# Sequence changes in a nanobody designed against an ArsR/SmtB family transcription factor

The starting design is a 114-residue nanobody modelled against an ArsR/SmtB family transcription factor from Fibrella forsythiae. All structures and effects described here come from computation, and none is an experimental measurement.

Target sequence: MPYQPTSTFEQAAYLLKGIAHPLRMQILKLLEQTPGLSVTDLMDRLQAEQSLVSHHLTRMRRKGLVVAEREGKNAYYSLSDQRFVTIIDLILDSRQLKALLGKAARGLAT

Starting nanobody: QVQLVESGGGLVQVGGSLRLSCVVSGSIDPGYSMGWYRQAPGKRREMVADITGNGGTRYAGSVKGRFTISRDNAKKTSYLQMNNVKPEDTGVYYCRLIYGGIYWGQGTQVTVSS

Predicted starting complex, target first:
Amino acid sequence: MPYQPTSTFEQAAYLLKGIAHPLRMQILKLLEQTPGLSVTDLMDRLQAEQSLVSHHLTRMRRKGLVVAEREGKNAYYSLSDQRFVTIIDLILDSRQLKALLGKAARGLAT
Amino acid sequence: QVQLVESGGGLVQVGGSLRLSCVVSGSIDPGYSMGWYRQAPGKRREMVADITGNGGTRYAGSVKGRFTISRDNAKKTSYLQMNNVKPEDTGVYYCRLIYGGIYWGQGTQVTVSS
């Protein structure tokens, strides 16, 4: 019989892996602020190439992190659940990340 | 199962106001977003207004400044306040929910008459 991971944590880890990329985190943060952004809108805001933005959107959509809706010839993307950004914000506000950023800044000053 | 119940549609005179409501029934966690779409006779369904879970909004150019989308999270309700309505606002208005996927209401008719 083929392996079928049924563990709640295996499925949660699969979803978190879909978030764990700098560009994906930035995309998700933008979609929290403005619903319905196109690939072109995201390219402009991120100063990133179309193929790269489209690649990450496709991967996130397949994992259910974003939804796509067509309006004319363009696809517009929105968060499927705002709590995916809550996870990102908790990490960004963490003591561990702030300490790493502060240590790097003090290191540059010495 | 999640269901959407729209209300508030009807007949309204040009320049008048109308408020649409959409209540989400069923068990739902925070983090959903809501929106309103409309379809005029013989036309495609089009976005009117959209609101994220934290209150970010987007409007169609044709309604910006006249319509306001809002939400009451305690009541699981989205509102569309339609002010200064025009004949081109006539159509069936659909509530749309994003919660893991996309869910649609059955629609409520808005008719703008002179």

Residues are numbered sequentially along each chain, without an antibody numbering scheme, and belong to the nanobody unless marked as the target's.

All three complementarity-determining regions (CDRs) meet the target. In CDR1, D29 forms a salt bridge with target R83, while the backbones of P30 and G31 hydrogen-bond to target R83 and Q82, respectively. In CDR2, D50, T52 and R58 gather around target P35, T52 and N54 hydrogen-bond to target E32, and R58 pairs with target E71. In CDR3, R96 pairs with target E69, I98 and I102 cover target V67, and G100 joins target S80 backbone to backbone. Framework residues Y37 and M47 reach target E69 and E71.

Each trial is compared with the parent sequence, meaning the best design up to that point.

1. Replacing P with T at position 30, in CDR1, is predicted to be tolerated, with essentially no change in binding. The proline backbone hydrogen-bonds to target R83, whereas threonine makes no consistent contact. That bond therefore seems to contribute little in the starting design. The parent sequence keeps P30.

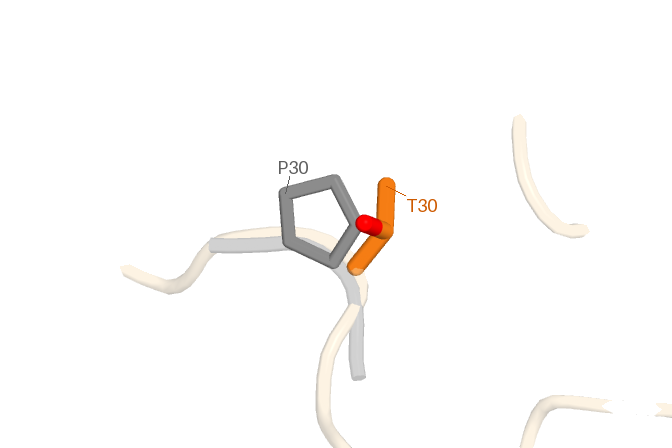
P to T at position 30, with the old side chain gray and the new one orange; target residues, blue in these close-ups, are too distant to appear here. Dashes in these pictures mark polar contacts in a single prediction; the text follows the consensus of the predictions, so the two can differ.

2. Two replacements, D to G at position 29 in CDR1 and Y to Q at position 99 in CDR3, give a much poorer predicted binder. In the parent, D29 pairs with target R83, while Y99 only grazes target S80 and R83. The variant cannot be placed reliably on the target. Loss of the charge pair is a plausible cause, although the two effects cannot be separated. Neither replacement is kept.

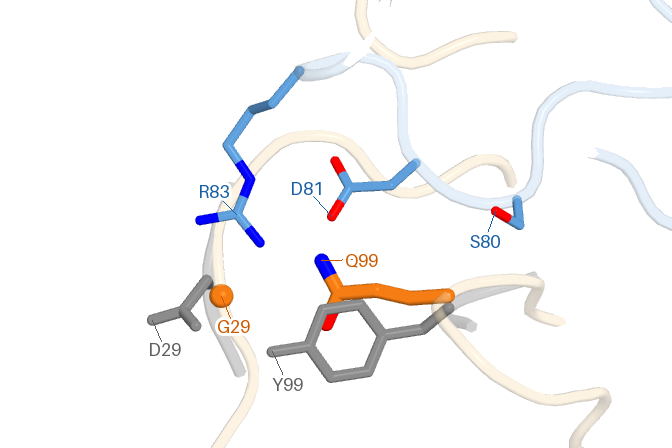
D to G at position 29 and Y to Q at position 99, overlaid on the parent pose near target S80, D81 and R83.

3. Combining P to K at position 30, S to N at position 33, T to Y at position 52 and R to S at position 58 is predicted to be severely damaging. No dependable binding arrangement emerges. In CDR1, lysine would bring a positive charge near target R83, while S33 has little contact to lose. In CDR2, T52 and R58 hydrogen-bond to the target backbone and flank target P35, a fit that bulky tyrosine and short serine may not reproduce. The parent stands.

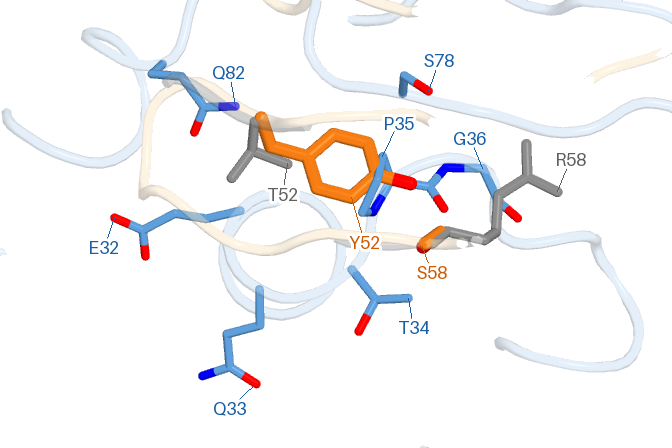
T to Y at position 52 and R to S at position 58, overlaid on the parent pose near target E32, P35 and G36.

4. Together, P to W at position 30, N to Q at position 54, T to L at position 57 and R to K at position 96 are predicted to boost binding greatly. W30 keeps the backbone bond to target R83 and lays its broad ring against target R83 and T86, on a helix. Q54, longer than asparagine, gives up the hydrogen bond to target E32 but still touches it, and now meets target Q82, with a backbone hydrogen bond. L57 stays at the rim. K96 preserves the salt bridge with target E69, and D50 no longer lies close to that like charge. Added packing and reduced repulsion may both help, but no single replacement can be credited. All four enter the parent sequence.

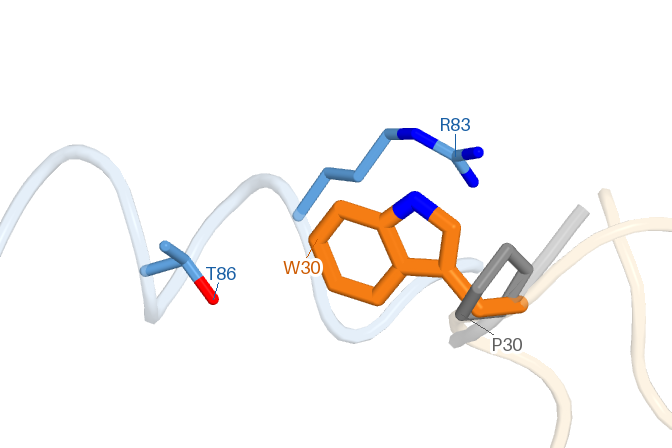
P to W at position 30, with target R83 and T86.

5. The set of G to H at position 31, Q to L at position 54, G to Y at position 100 and G to W at position 101 is computed to be highly unfavorable. The parent's G31 and G100 bond to the backbone of target Q82 and S80, Q54 lies against target E32 and Q82, and G101 skims target V67. Rings in place of glycines could crowd the interface or reshape the loops, but the variant's placement is too uncertain to tell. The set is discarded.

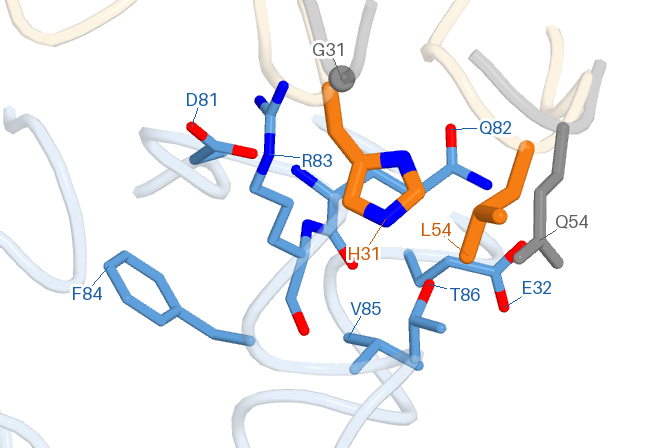
G to H at position 31 and Q to L at position 54, overlaid on the parent pose near target E32, Q82, R83 and T86.

6. Changing W to L at position 30 and G to F at position 31 is predicted to diminish binding. L30 loses the tryptophan's hold on target R83 and T86. F31 takes up that surface and touches target Q82, but lacks the glycine's backbone bond to it. Although S33 and G53 gain hydrogen bonds to target Q82, the new contacts apparently do not repay those lost. The parent retains W30 and G31.

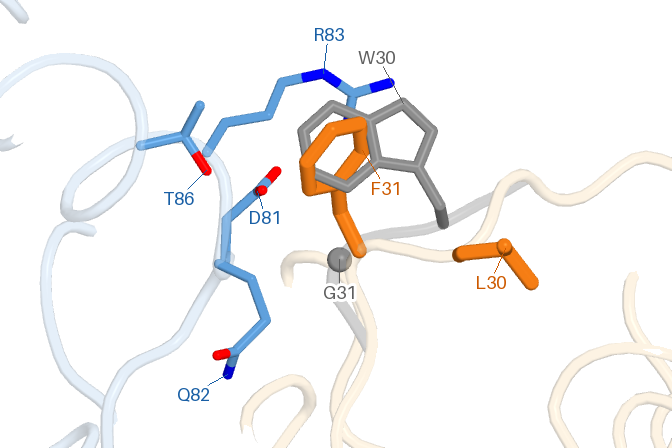
W to L at position 30 and G to F at position 31, with target D81, Q82, R83 and T86.

7. A lone replacement, G to F at position 101 in CDR3, yields a much poorer predicted binder. G101 makes only glancing contact with target V67, yet the variant has no well-defined position on the target. The loop may need glycine's backbone freedom, or there may be no room for a ring. A residue with little contact is thus not necessarily free to vary, and G101 stays.

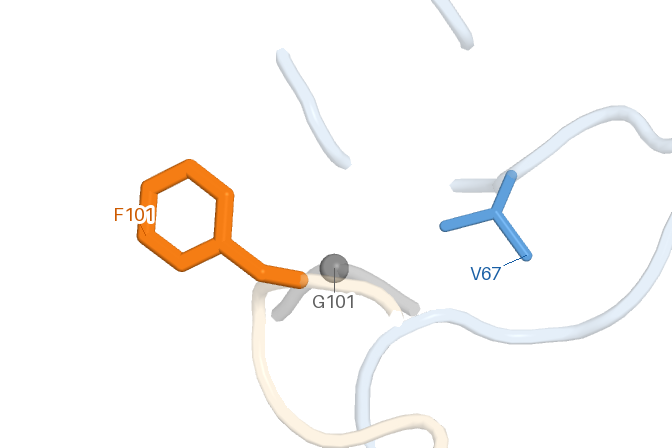
G to F at position 101, overlaid on the parent pose beside target V67.

8. Changing Y to F at position 99 is computed to be unfavorable. Only a hydroxyl group is removed, and both rings lightly brush target S80, D81 and R83. The contacts do not explain the loss. The parent is unchanged.

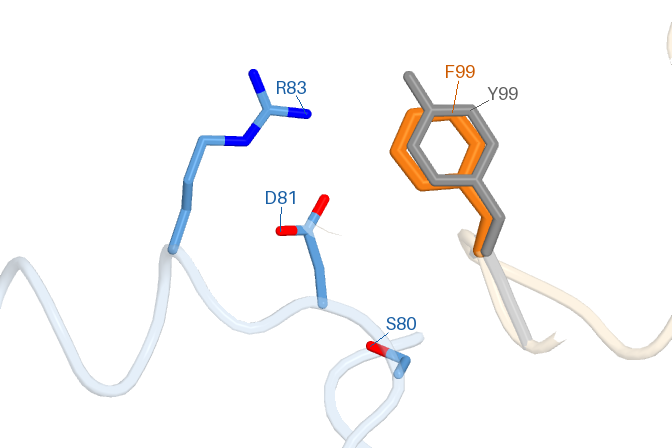
Y to F at position 99, with target S80, D81 and R83.

9. Replacing D with S at position 50, G with R at position 56, R with G at position 58 and K with I at position 96 is predicted to diminish binding sharply. In the parent, D50 rests against target P35, G56 sits at the rim, R58 bonds to the backbone of target P35 and G36, and K96 pairs with target E69. The variant gives no trustworthy complex, perhaps because glycine and isoleucine cannot supply the polar interactions of the basic side chains. Nothing is carried forward.

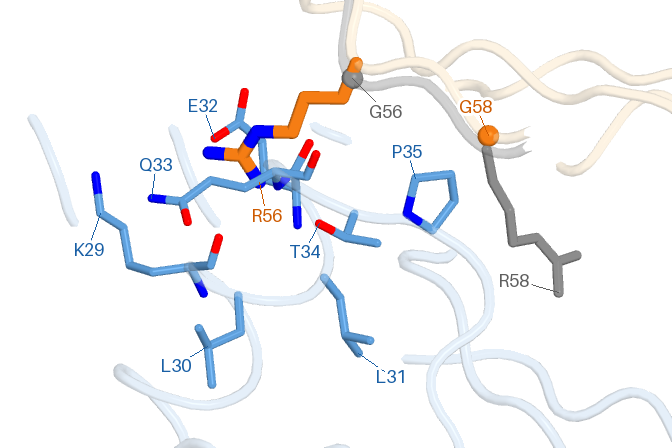
G to R at position 56 and R to G at position 58, overlaid on the parent pose along target K29 through P35.

10. Changing Y to L at position 99 gives a better predicted binder. Where tyrosine only brushes the target loop, leucine settles against target D81. Since phenylalanine fares worse than tyrosine, the gain probably reflects leucine's smaller, branched shape more than hydrophobicity alone. L99 joins the parent sequence.

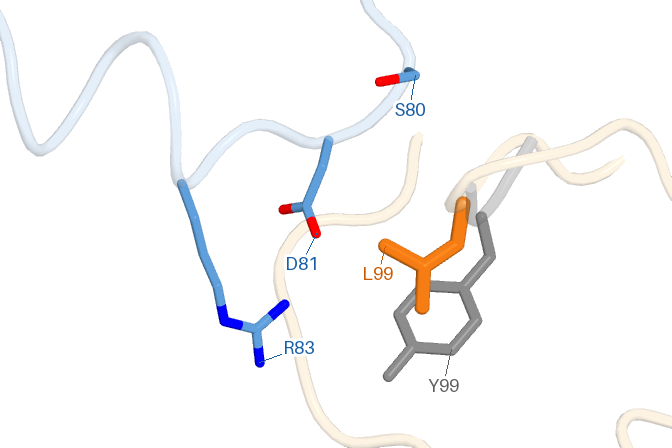
Y to L at position 99, with target S80, D81 and R83.

11. In CDR2, G to Y at position 53 together with L to M at position 57 is predicted to be advantageous. Y53 lies against target Q82, which glycine scarcely reaches, while M57 remains as loosely associated with target Q33 and P35 as leucine. An aromatic face suits the flat amide of glutamine, making tyrosine the likelier contributor, although this trial does not isolate it. Both replacements are kept.

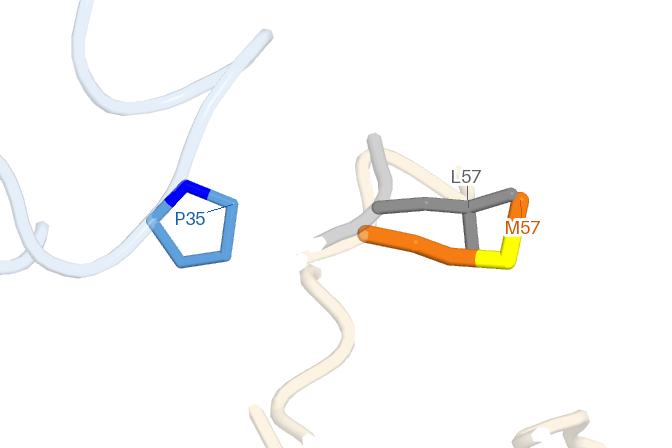
L to M at position 57, with target P35.

12. The pair W to G at position 30 and G to F at position 100 is computed to be unfavorable. G30 gives up the tryptophan's packing against target Q82 and R83, though the backbones of D29 and G31 gain bonds to target R83 and D81. F100 retains its backbone bond and adds contact with target S80, D81 and F84, while I98 loses its contact with target S80. The losses appear to outweigh the gains, and the parent is retained.

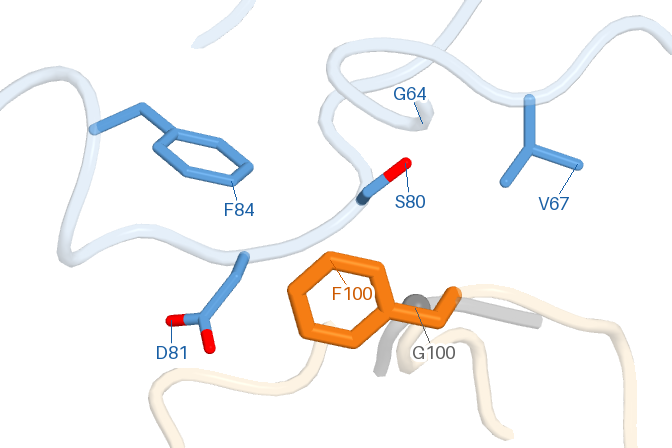
G to F at position 100, with target V67, S80, D81 and F84.

13. Changing I to W at position 102 is predicted to be severely damaging. I102 fits against target V67 and E69 on a strand, and with tryptophan the nanobody finds no reliable placement. Both side chains are hydrophobic, so size or shape is the probable difficulty. I102 stays.

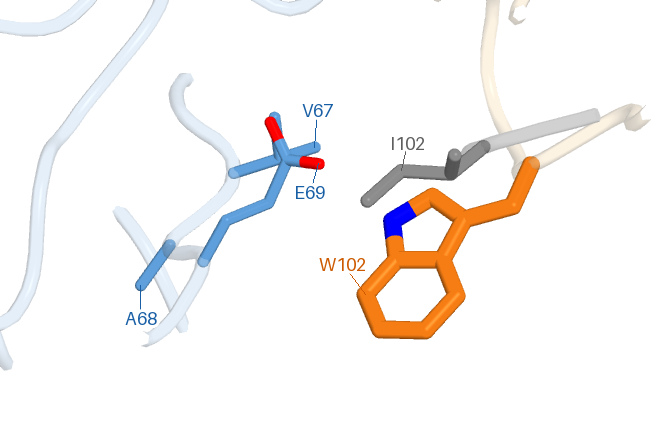
I to W at position 102, overlaid on the parent pose beside target V67, A68 and E69.

14. A variant with D to E at position 50, T to I at position 52, G to H at position 56 and I to L at position 98 is a much poorer predicted binder. Its contacts cannot be assigned with confidence. Isoleucine lacks the hydroxyl with which T52 can bond to the backbone of target E32, glutamate and histidine add bulk near target P35, and leucine alters the branching over target V67 and S80. Any of these could contribute, and none is adopted.

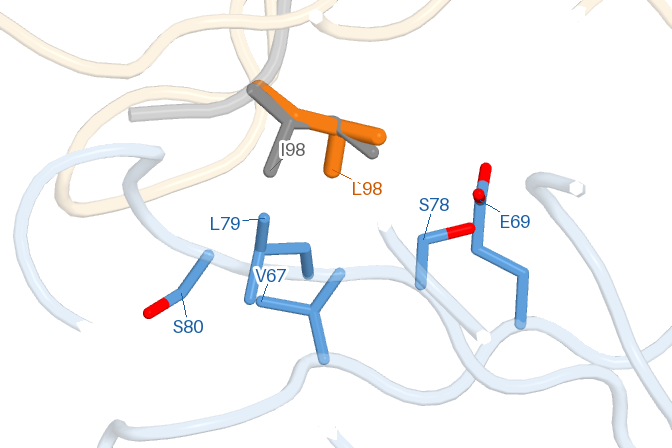
I to L at position 98, overlaid on the parent pose near target V67, E69 and S80.

15. Changing M to T at position 57, which restores the starting residue, is computed to be neutral. Both side chains merely skirt target Q33 and P35. This suggests that the position matters little and supports Y53 as the source of the gain in trial 11. The parent keeps M57.

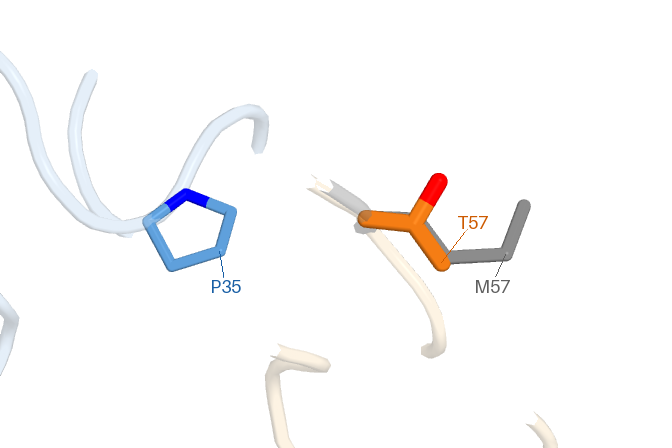
M to T at position 57, with target P35.

16. Combining W to L at position 30, M to T at position 57, K to R at position 96 and L to F at position 99 is computed to be highly unfavorable. L30 still touches target R83 but loses the backbone bond to it and the contact with target Q82. R96 keeps the salt bridge, but D50 again lies near target E69, suggesting renewed repulsion. F99 contacts target D81 and R83. Since T57 is tolerated alone, the loss probably arises among the other three replacements. The parent stands.

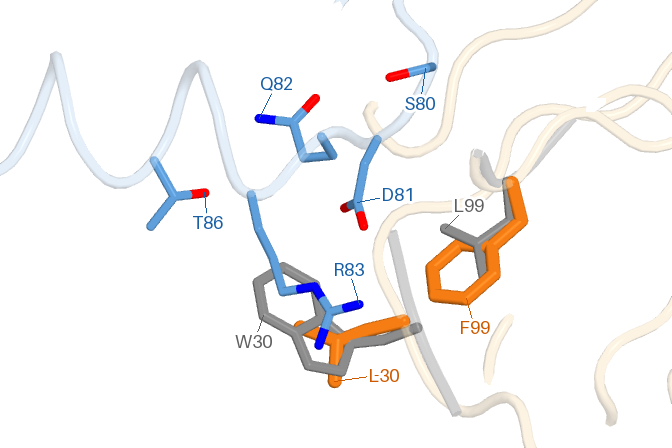
W to L at position 30 and L to F at position 99, with target D81, Q82, R83 and T86.

17. The combination of W to S at position 30, Q to Y at position 54, K to N at position 96 and G to A at position 100 is predicted to diminish binding greatly. No credible complex is obtained. Serine cannot cover target Q82 and R83 as tryptophan does, and neutral asparagine cannot form a salt bridge with target E69. Added bulk at positions 54 and 100, beside target Q82 and S80, may also matter. These replacements are dropped.

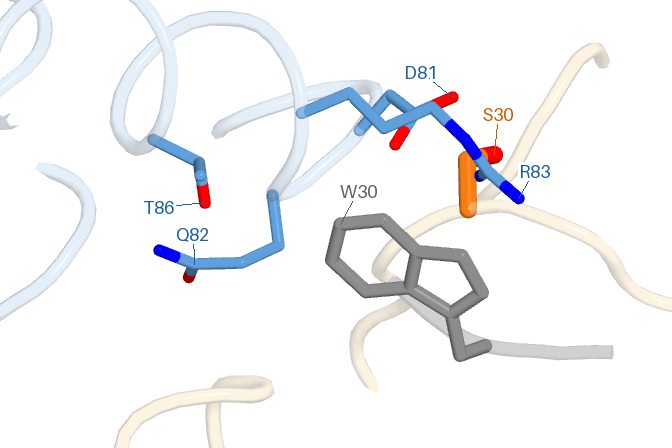
W to S at position 30, overlaid on the parent pose near target D81, Q82, R83 and T86.

The best design overall is the parent sequence established in trial 11. It differs from the start by carrying W30, Y53, Q54, M57, K96 and L99. It is a much better predicted binder than the starting nanobody, and its interface is modelled with moderate confidence.

Final nanobody: QVQLVESGGGLVQVGGSLRLSCVVSGSIDWGYSMGWYRQAPGKRREMVADITYQGGMRYAGSVKGRFTISRDNAKKTSYLQMNNVKPEDTGVYYCKLILGGIYWGQGTQVTVSS

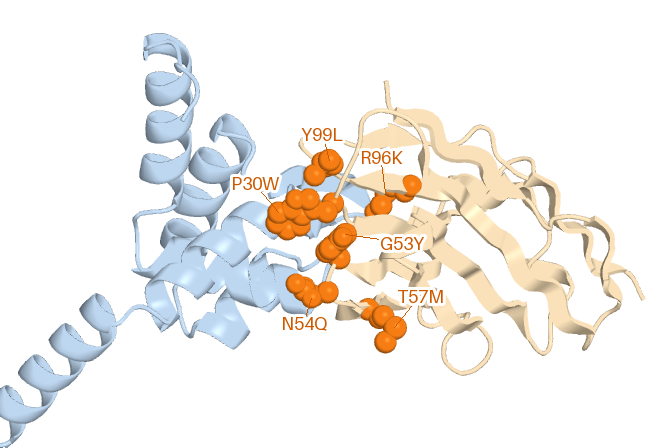
The final complex, with the target pale blue, the nanobody pale orange and the side chains that differ from the start shown as orange spheres.

The predictions favor a binder that covers target Q82 and R83 with aromatic side chains at positions 30 and 53, supported by Q54, and places a compact leucine at position 99 against target D81. They favor complementary charges, with D29 facing target R83, K96 facing target E69 and R58 facing target E71. Around target P35, the preferred designs retain the hydrogen-bonding side chains of T52 and R58, and over target V67 they retain the branched aliphatic I98 and I102. Many of these preferences are inferred from grouped replacements and remain tentative. Position 57 accepts either methionine or threonine.

The clearest things to avoid, on the evidence of single replacements, are phenylalanine at position 99 or 101 and tryptophan at position 102. Combinations that remove the charge pairs, shrink W30 or replace the backbone-bonding G31 and G100 are also disfavored. Added bulk is expected to help where it reaches open target surface while leaving the existing backbone bonds and salt bridges in place.